# Reading a nanobody interface, mutant by mutant

The target, a thermonuclease family protein from Burkholderiales: MSRPCRALLAGLLLAATGCARAEVLDGWVTRVSDGDTLWLAPLREDGRRGRPIKLRLVGLDAPERCQAHGEAARTALAGWVLKQRVRVDRGAQDVYGRPLVTLRLAGEDLGARLVREGHAWSARYRDDPGPYAREEAAARAARRGLFADPAAERPRDFRQRHGPCPSEASPP

The starting binder, a 116-residue nanobody: QVQLVESGGGLVRTGGSLRLSCAASGSISRYYWMKWYRQAPGLQREWIATIYHNGNTAYASSVEGRFTGSRENEETVYLYLNNLEPEDTAVYYCEVYILSLNTSYWGQGTQVTVSS

Here is the predicted structure of the unmutated complex.
Amino acid sequence: MSRPCRALLAGLLLAATGCARAEVLDGWVTRVSDGDTLWLAPLREDGRRGRPIKLRLVGLDAPERCQAHGEAARTALAGWVLKQRVRVDRGAQDVYGRPLVTLRLAGEDLGARLVREGHAWSARYRDDPGPYAREEAAARAARRGLFADPAAERPRDFRQRHGPCPSEASPP
Amino acid sequence: QVQLVESGGGLVRTGGSLRLSCAASGSISRYYWMKWYRQAPGLQREWIATIYHNGNTAYASSVEGRFTGSRENEETVYLYLNNLEPEDTAVYYCEVYILSLNTSYWGQGTQVTVSS
Repeated sequence: MSRPCRALLAGLLLAATGCARAEVLDGWVTRVSDGDTLWLAPLREDGRRGRPIKLRLVGLDAPERCQAHGEAARTALAGWVLKQRVRVDRGAQDVYGRPLVTLRLAGEDLGARLVREGHAWSARYRDDPGPYAREEAAARAARRGLFADPAAERPRDFRQRHGPCPSEASPP
Repeated sequence: QVQLVESGGGLVRTGGSLRLSCAASGSISRYYWMKWYRQAPGLQREWIATIYHNGNTAYASSVEGRFTGSRENEETVYLYLNNLEPEDTAVYYCEVYILSLNTSYWGQGTQVTVSS
């Protein structure tokens, strides 16, 4: 990051960390909860693994774990990232305390791949088709995964009718 | 809080071009979408473009091919308006949608007037 951060008039501007909270780091995926939620142990500067943190992939919506197509999405993501070192672009936490992230494996945006392979929708808002609209269009044209199923339901609609997926009673 | 200032509007003849800018100030999460809307007299506000956090863009069909959005830096985006027609006359607004807060902030708008 070669750009200097903008100075603010808010007083405490002396911090050497004038640049934003944009963090690009490596990590090891330890668990995949569903197609857009996973746990990652960051690789620390001293070479040790940090404590796993729960992350949400930004810009897409995967089916819930208990929803139709949810296990397929989870399994696809797990197959790509378990036992792999991934590059994480980490932003601020959402309202539920999960850092929003973009994950890359060998330079590929895994969110884009999930959508392109029919495991998630681009996160749309009304007329705005979201950041992965081109990947979604390609997946629809090829009738991949979700986009081959006329009954496939977006996770928000599923949650509104069915509530959240049940939690596990104890860890595995 | 986030404050937005649009600029670059004005009067232009049919077939002309303008560049609009939207500059944000204040605390901004890394993940946000810069969105452009317009509102012609007597009509509802219309979404026309989004520049996403990853640099991807999307456009409404009414402007695709003529309008181009780009990100200058983390606080500023542009919207290039080409081949303008009288029907493009409107107040143009930017919105920043901050994903981590699920919250939007709006600018006050900039007038674009396209004369025959």

Residues are numbered sequentially along each chain, without an antibody numbering scheme. Every structure and binding effect here comes from computation rather than measurement.

The site has two main parts. The binder's CDR1 meets a largely nonpolar patch made of target Val58, Gly91, Leu100 and Val101, with Asp89 and Thr102 alongside. CDR2 lies along the target loop from Asp128 to Pro131.

## 1. R30H, Y31M, H53W

Which way does affinity move with R30H, Y31M and H53W?

Prediction: Downward, so the starting design stays.

In CDR1, His30 loses arginine's salt bridge to target Asp89, and Met31 keeps neither tyrosine's packing nor its hydrogen bonds. The pose shifts. Trp53 in CDR2 adds contacts with target Gly59 and Thr102, apparently too little to compensate.

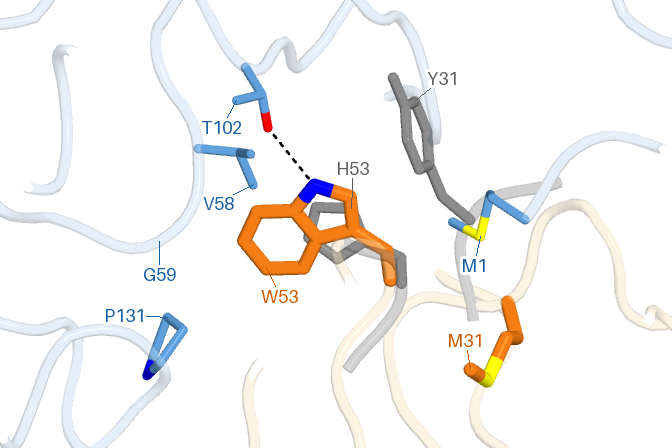
Y31M and H53W near target Val58, Thr102 and Pro131, with the old binder overlaid on the new pose (old side chains gray, new orange, target blue). Dashes in these pictures mark polar contacts in a single prediction; the text goes by what most predictions agree on, which may be fewer bonds.

## 2. Y31F, Y97V

Are Y31F and Y97V worth making?

Prediction: Probably, yes. Binding is expected to improve, and both mutations carry forward.

Phe31 gives up tyrosine's hydrogen bonds but keeps a ring on the nonpolar patch. In CDR3, Val97 packs against target Tyr125, where Tyr97 had no steady contact. The pose shifts, and binder Trp33 and Lys35 also reach Tyr125. Perhaps the smaller residue makes room for that ring, though neither mutation is tested alone here.

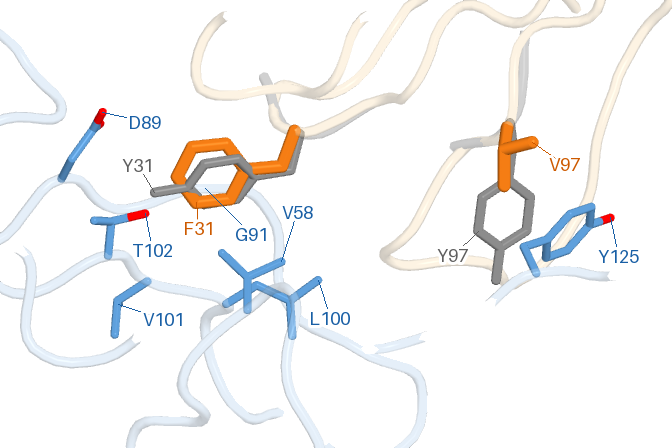
Y31F and Y97V with target Val58, Leu100, Val101 and Tyr125.

## 3. R30H, N56V, L99Y

Is the R30H, N56V, L99Y mutant better, worse or tied?

Prediction: Much worse, and it is set aside.

His30 again forfeits the salt bridge to target Asp89. In CDR2, Val56 has no polar group to repeat asparagine's hydrogen bond to the target's Pro131 backbone. Tyr99 in CDR3 finds target Val58, Gly59 and Ala123, but the pose shifts and packing on target Pro129 disappears. The new packing seems a poor trade for those polar anchors.

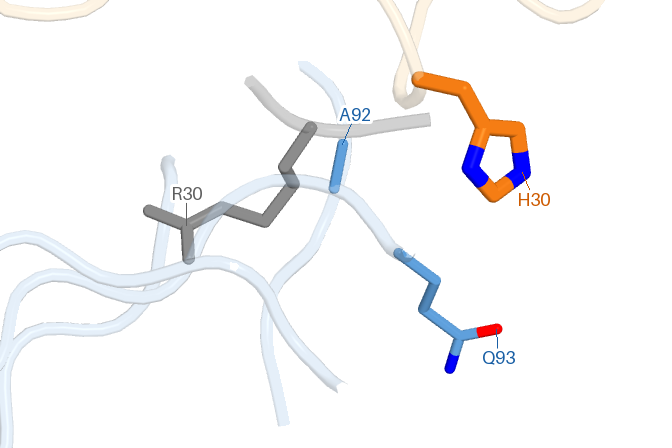
R30H near target Ala92 and Gln93, with the old binder overlaid on the new pose.

## 4. H53F

Would the H53F mutant outcompete the best design so far?

Prediction: Plausibly not; they look evenly matched, so His53 stays.

Phenylalanine keeps histidine's packing on target Val58 and Pro131 and extends to Gly59, Thr102 and Tyr132. Elsewhere, some contacts form and others fade, including binder Lys35's hydrogen bond to target Tyr125. Touching more residues need not mean tighter predicted binding.

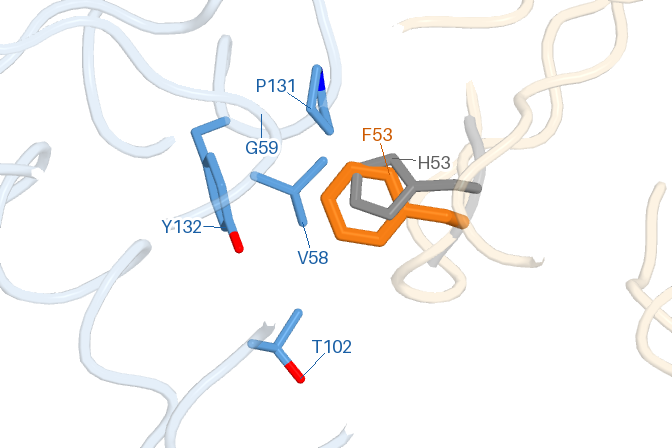
H53F among target Val58, Gly59, Thr102, Pro131 and Tyr132.

## 5. N54T, T103I

Where do N54T and T103I take the affinity?

Prediction: Sharply downward. Neither is kept.

Binder Asn54 in CDR2 only grazes the target around Pro131, as does its replacement. Thr103 in CDR3 brushes target Tyr125, while Ile103 makes no steady contact. These small changes hardly explain the fall. The likelier cause is indirect, since binder Trp33, Lys35 and Val97 all lose hold of Tyr125.

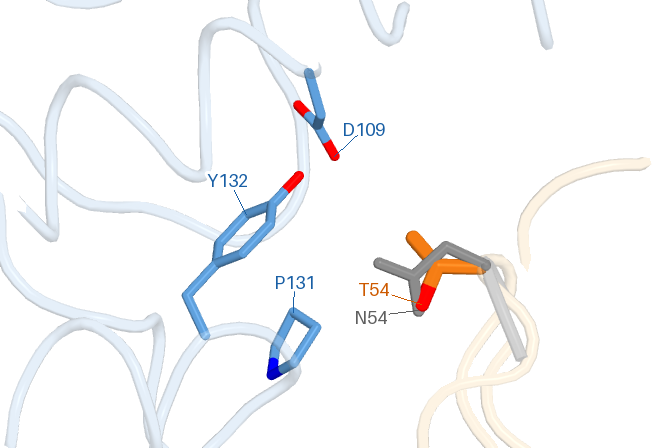
N54T near target Asp109, Pro131 and Tyr132.

## 6. F31N, Y52H, S100Y

Would F31N, Y52H and S100Y pay off?

Prediction: Probably not; binding is expected to fall steeply, and the mutant is dropped.

No reliable pose emerges, so we can reason only from what is removed. Phe31 covers the nonpolar patch, and Ser100 in CDR3 rests on target Ala92. Tyr52 in CDR2 packs along the target loop, hydrogen bonding to Asp128 and the Gly130 backbone. Small, polar asparagine and shorter histidine probably cannot replace these two rings.

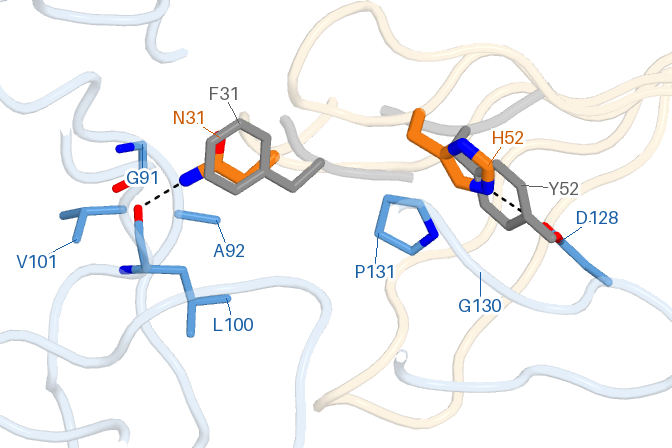
F31N and Y52H with target Leu100, Val101, Asp128 and Pro131.

## 7. F31R, Y52K

Better, worse or tie: which label fits F31R with Y52K?

Prediction: Worse, by a wide margin. Both aromatic residues stay.

Lysine might seem a natural partner for target Asp128, yet again no pose can be trusted. Flexible, charged chains probably substitute poorly for flat rings on these surfaces, although we cannot divide the blame between them.

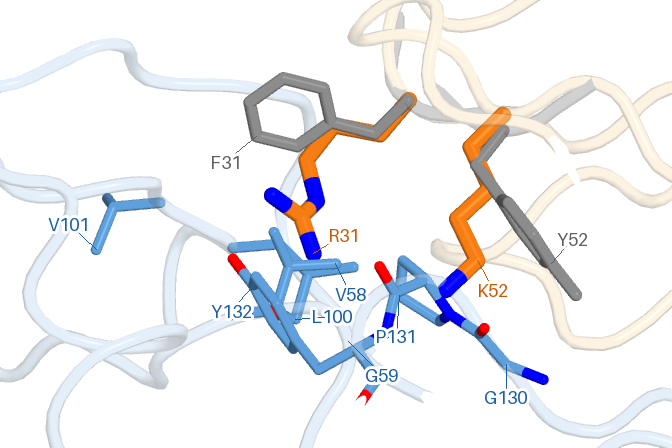
F31R and Y52K overlaid on the earlier design's pose, near target Val58, Leu100 and Pro131.

## 8. V97I

Would V97I win a contest with the best design so far?

Prediction: Plausibly neither would win, so Val97 remains.

Isoleucine packs on target Tyr125 as valine does, and its extra carbon finds no new partner. A few contacts elsewhere lapse at no apparent cost. Either branched, nonpolar side chain seems to suit this spot.

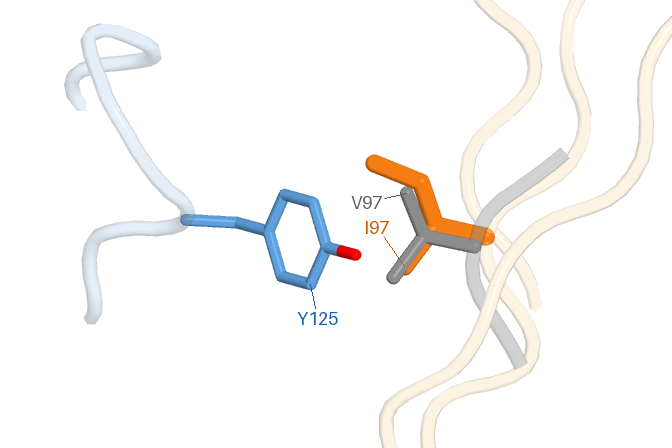
V97I beside target Tyr125.

## 9. A58L

In which direction does A58L move affinity?

Prediction: Upward. This mutant becomes the best design so far.

Both side chains at this CDR2 position pack on target Pro129, but leucine offers the proline ring more nonpolar surface, a plausible source of the gain. Binder Thr57 also forms a backbone hydrogen bond with target Arg134, and binder Ser104 meets target Tyr125. The Lys35 bond to Tyr125 disappears, so it looks dispensable.

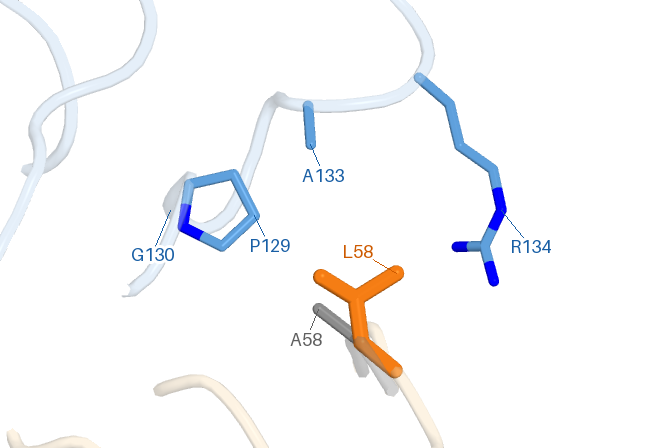
A58L with target Pro129, Gly130, Ala133 and Arg134.

## 10. F31N, L58V, E95R

Is it worth combining F31N, L58V and E95R?

Prediction: Probably not; a large loss of binding is expected. None carries forward.

Asn31 retains only target Leu100 from the nonpolar patch, and the binder's shorter Val58 no longer holds target Pro129. In CDR3, Glu95 has a salt bridge to target Arg126, whereas Arg95 puts two positive charges together. The pose shifts, and binder Thr50 loses target Asp128. Each mutation could contribute.

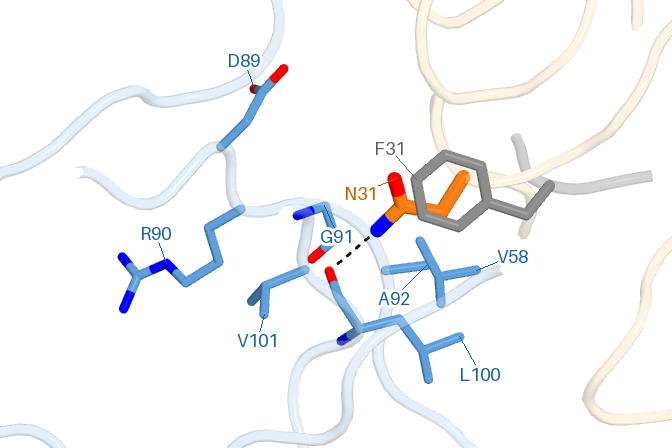
F31N facing target Val58, Gly91, Leu100 and Val101.

## 11. M34F, H53F, G55D

Does the M34F, H53F, G55D mutant rate as better, worse or tied?

Prediction: Better. All three mutations carry forward.

Phe53 adds target Gly59 and Thr102 to histidine's contacts, but H53F alone tied in an earlier background. Binder positions 34 in CDR1 and 55 in CDR2 make no steady target contact before or after. They may shape the loops, since binder Asn54 now bonds to the target's Pro131 backbone and Leu99 reaches target Tyr125. The contacts cannot assign the credit.

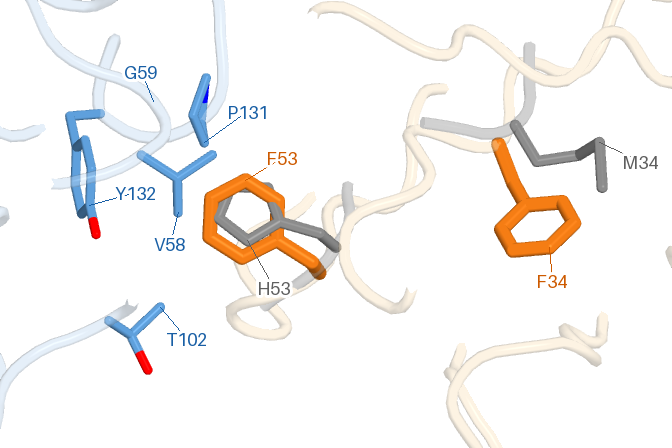
H53F and M34F, with target Val58, Gly59, Thr102 and Pro131.

## 12. F31Y

Would the F31Y mutant beat the best design so far to the target?

Prediction: Plausibly not; the two look level, and Phe31 stays.

Tyrosine covers much the same patch and adds hydrogen bonds to the backbone of target Asp89, Gly91 and Thr102. These may only repay the cost of taking its hydroxyl out of water. The ring seems to be what matters, which hints that Y97V drove the gain in mutant 2.

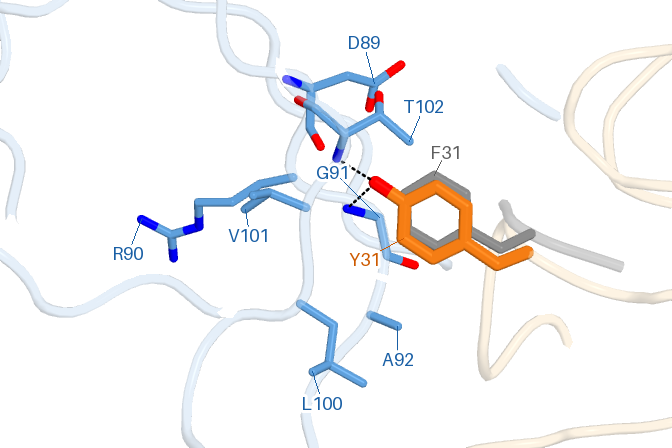
F31Y with target Asp89, Gly91, Leu100, Val101 and Thr102.

## 13. I28L, S29G, N102G

How does affinity respond to I28L, S29G and N102G?

Prediction: It moves downward, so these are left behind.

In CDR1, positions 28 and 29 lose their faint contact around target Gly91. In CDR3, Gly102 skims target Tyr125 just as asparagine does. Binder Arg30 loses its bond to the target's Arg90 backbone, and Trp33 loses some packing. The glycines may loosen the loops, but direct contacts explain little.

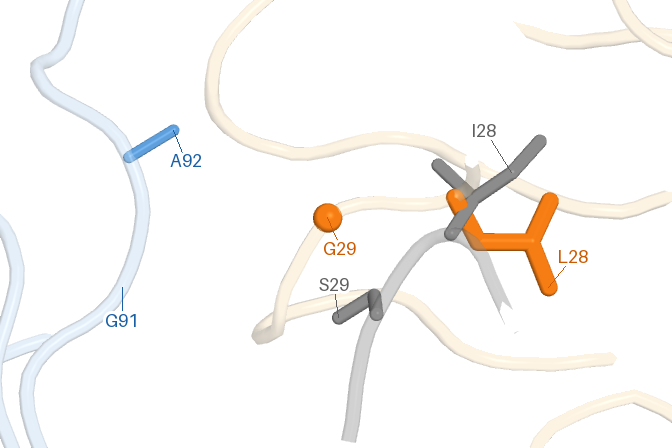
S29G and I28L near target Gly91 and Ala92.

## 14. Y52M, S104Y

Are Y52M and S104Y a worthwhile pair?

Prediction: Probably not; binding is expected to drop heavily. Both are discarded.

The mutant has no dependable pose. Methionine lacks the ring and hydroxyl that Tyr52 brings to target Asp128, Gly130 and Pro131. In CDR3, a tyrosine replacing Ser104 might also crowd target Tyr125. Every mutant lacking Tyr52 loses a reliable pose, though each carries other mutations too.

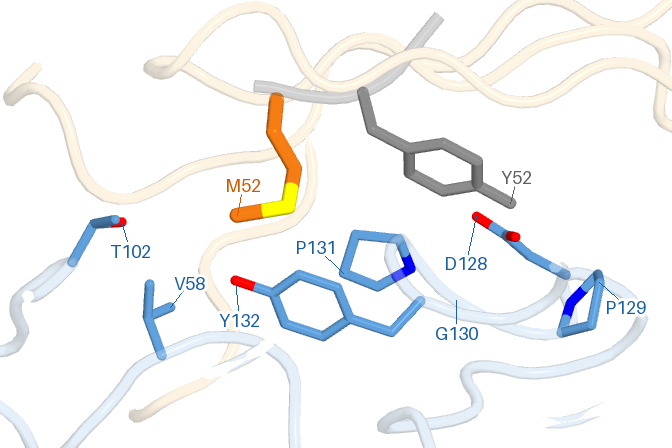
Y52M beside target Asp128, Pro129, Gly130 and Pro131.

## 15. S27I, S100R

Would you tag S27I with S100R as better, worse or a tie?

Prediction: Worse. The best design so far is unchanged.

Ile27 in CDR1 loses serine's light touch on target Ala20. Binder Arg100 turns glancing contacts into a hydrogen bond to the target's Gln93 backbone and packing on target Leu100. The contacts do not explain the decline, though confining a long, charged side chain may be costly.

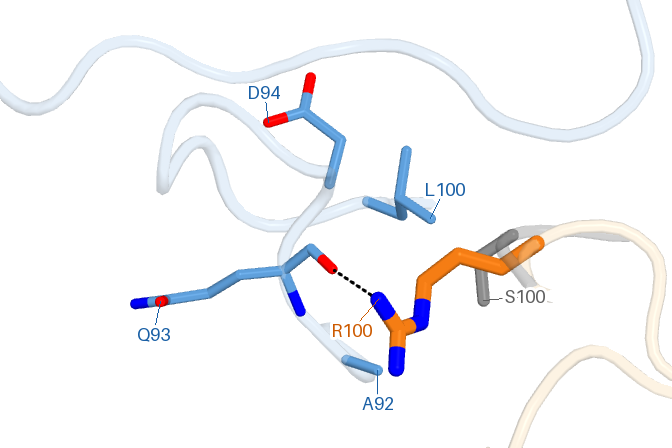
S100R with target Ala92, Gln93, Asp94 and Leu100.

## What this target wants

The best design overall is mutant 11: QVQLVESGGGLVRTGGSLRLSCAASGSISRFYWFKWYRQAPGLQREWIATIYFNDNTLYASSVEGRFTGSRENEETVYLYLNNLEPEDTAVYYCEVVILSLNTSYWGQGTQVTVSS

It carries Y31F, M34F, H53F, G55D, A58L and Y97V. It is predicted to bind far better than the starting design, with a confidently modelled interface.

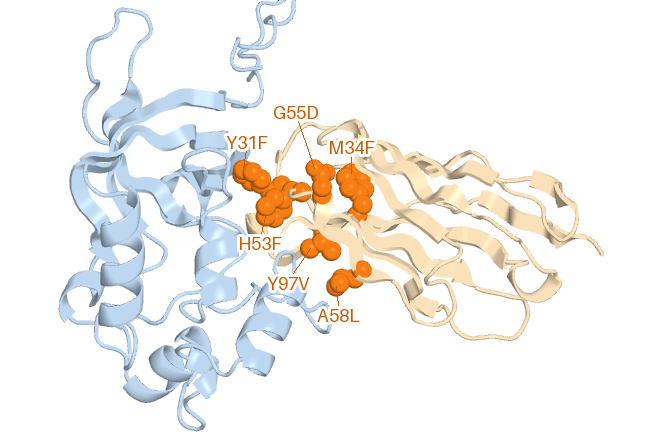
The final complex, with the target pale blue, the binder pale orange and side chains that differ from the start as orange spheres.

The predictions favor two aromatic anchors on the binder: phenylalanine or tyrosine at 31 for the patch around target Val58 and Leu100, and Tyr52 for the loop from Asp128 to Pro131. Binder Trp33 and Phe53 extend this packing. Leucine at 58 suits target Pro129, and valine or isoleucine at 97 suits target Tyr125.

Around that core, the favored designs keep their polar partners. Binder Arg30 pairs with target Asp89, Lys35 and Thr50 engage target Asp128, and Asn54 and Asn56 bond to the target's Pro131 backbone.

The predictions lean against replacing either anchor with a small polar or flexible side chain, giving up Arg30, or placing a positive charge near target Arg126, although these changes all come in combination with others. They also counsel care with loop residues that hardly touch the target, since mutating them can disturb the contacts around them.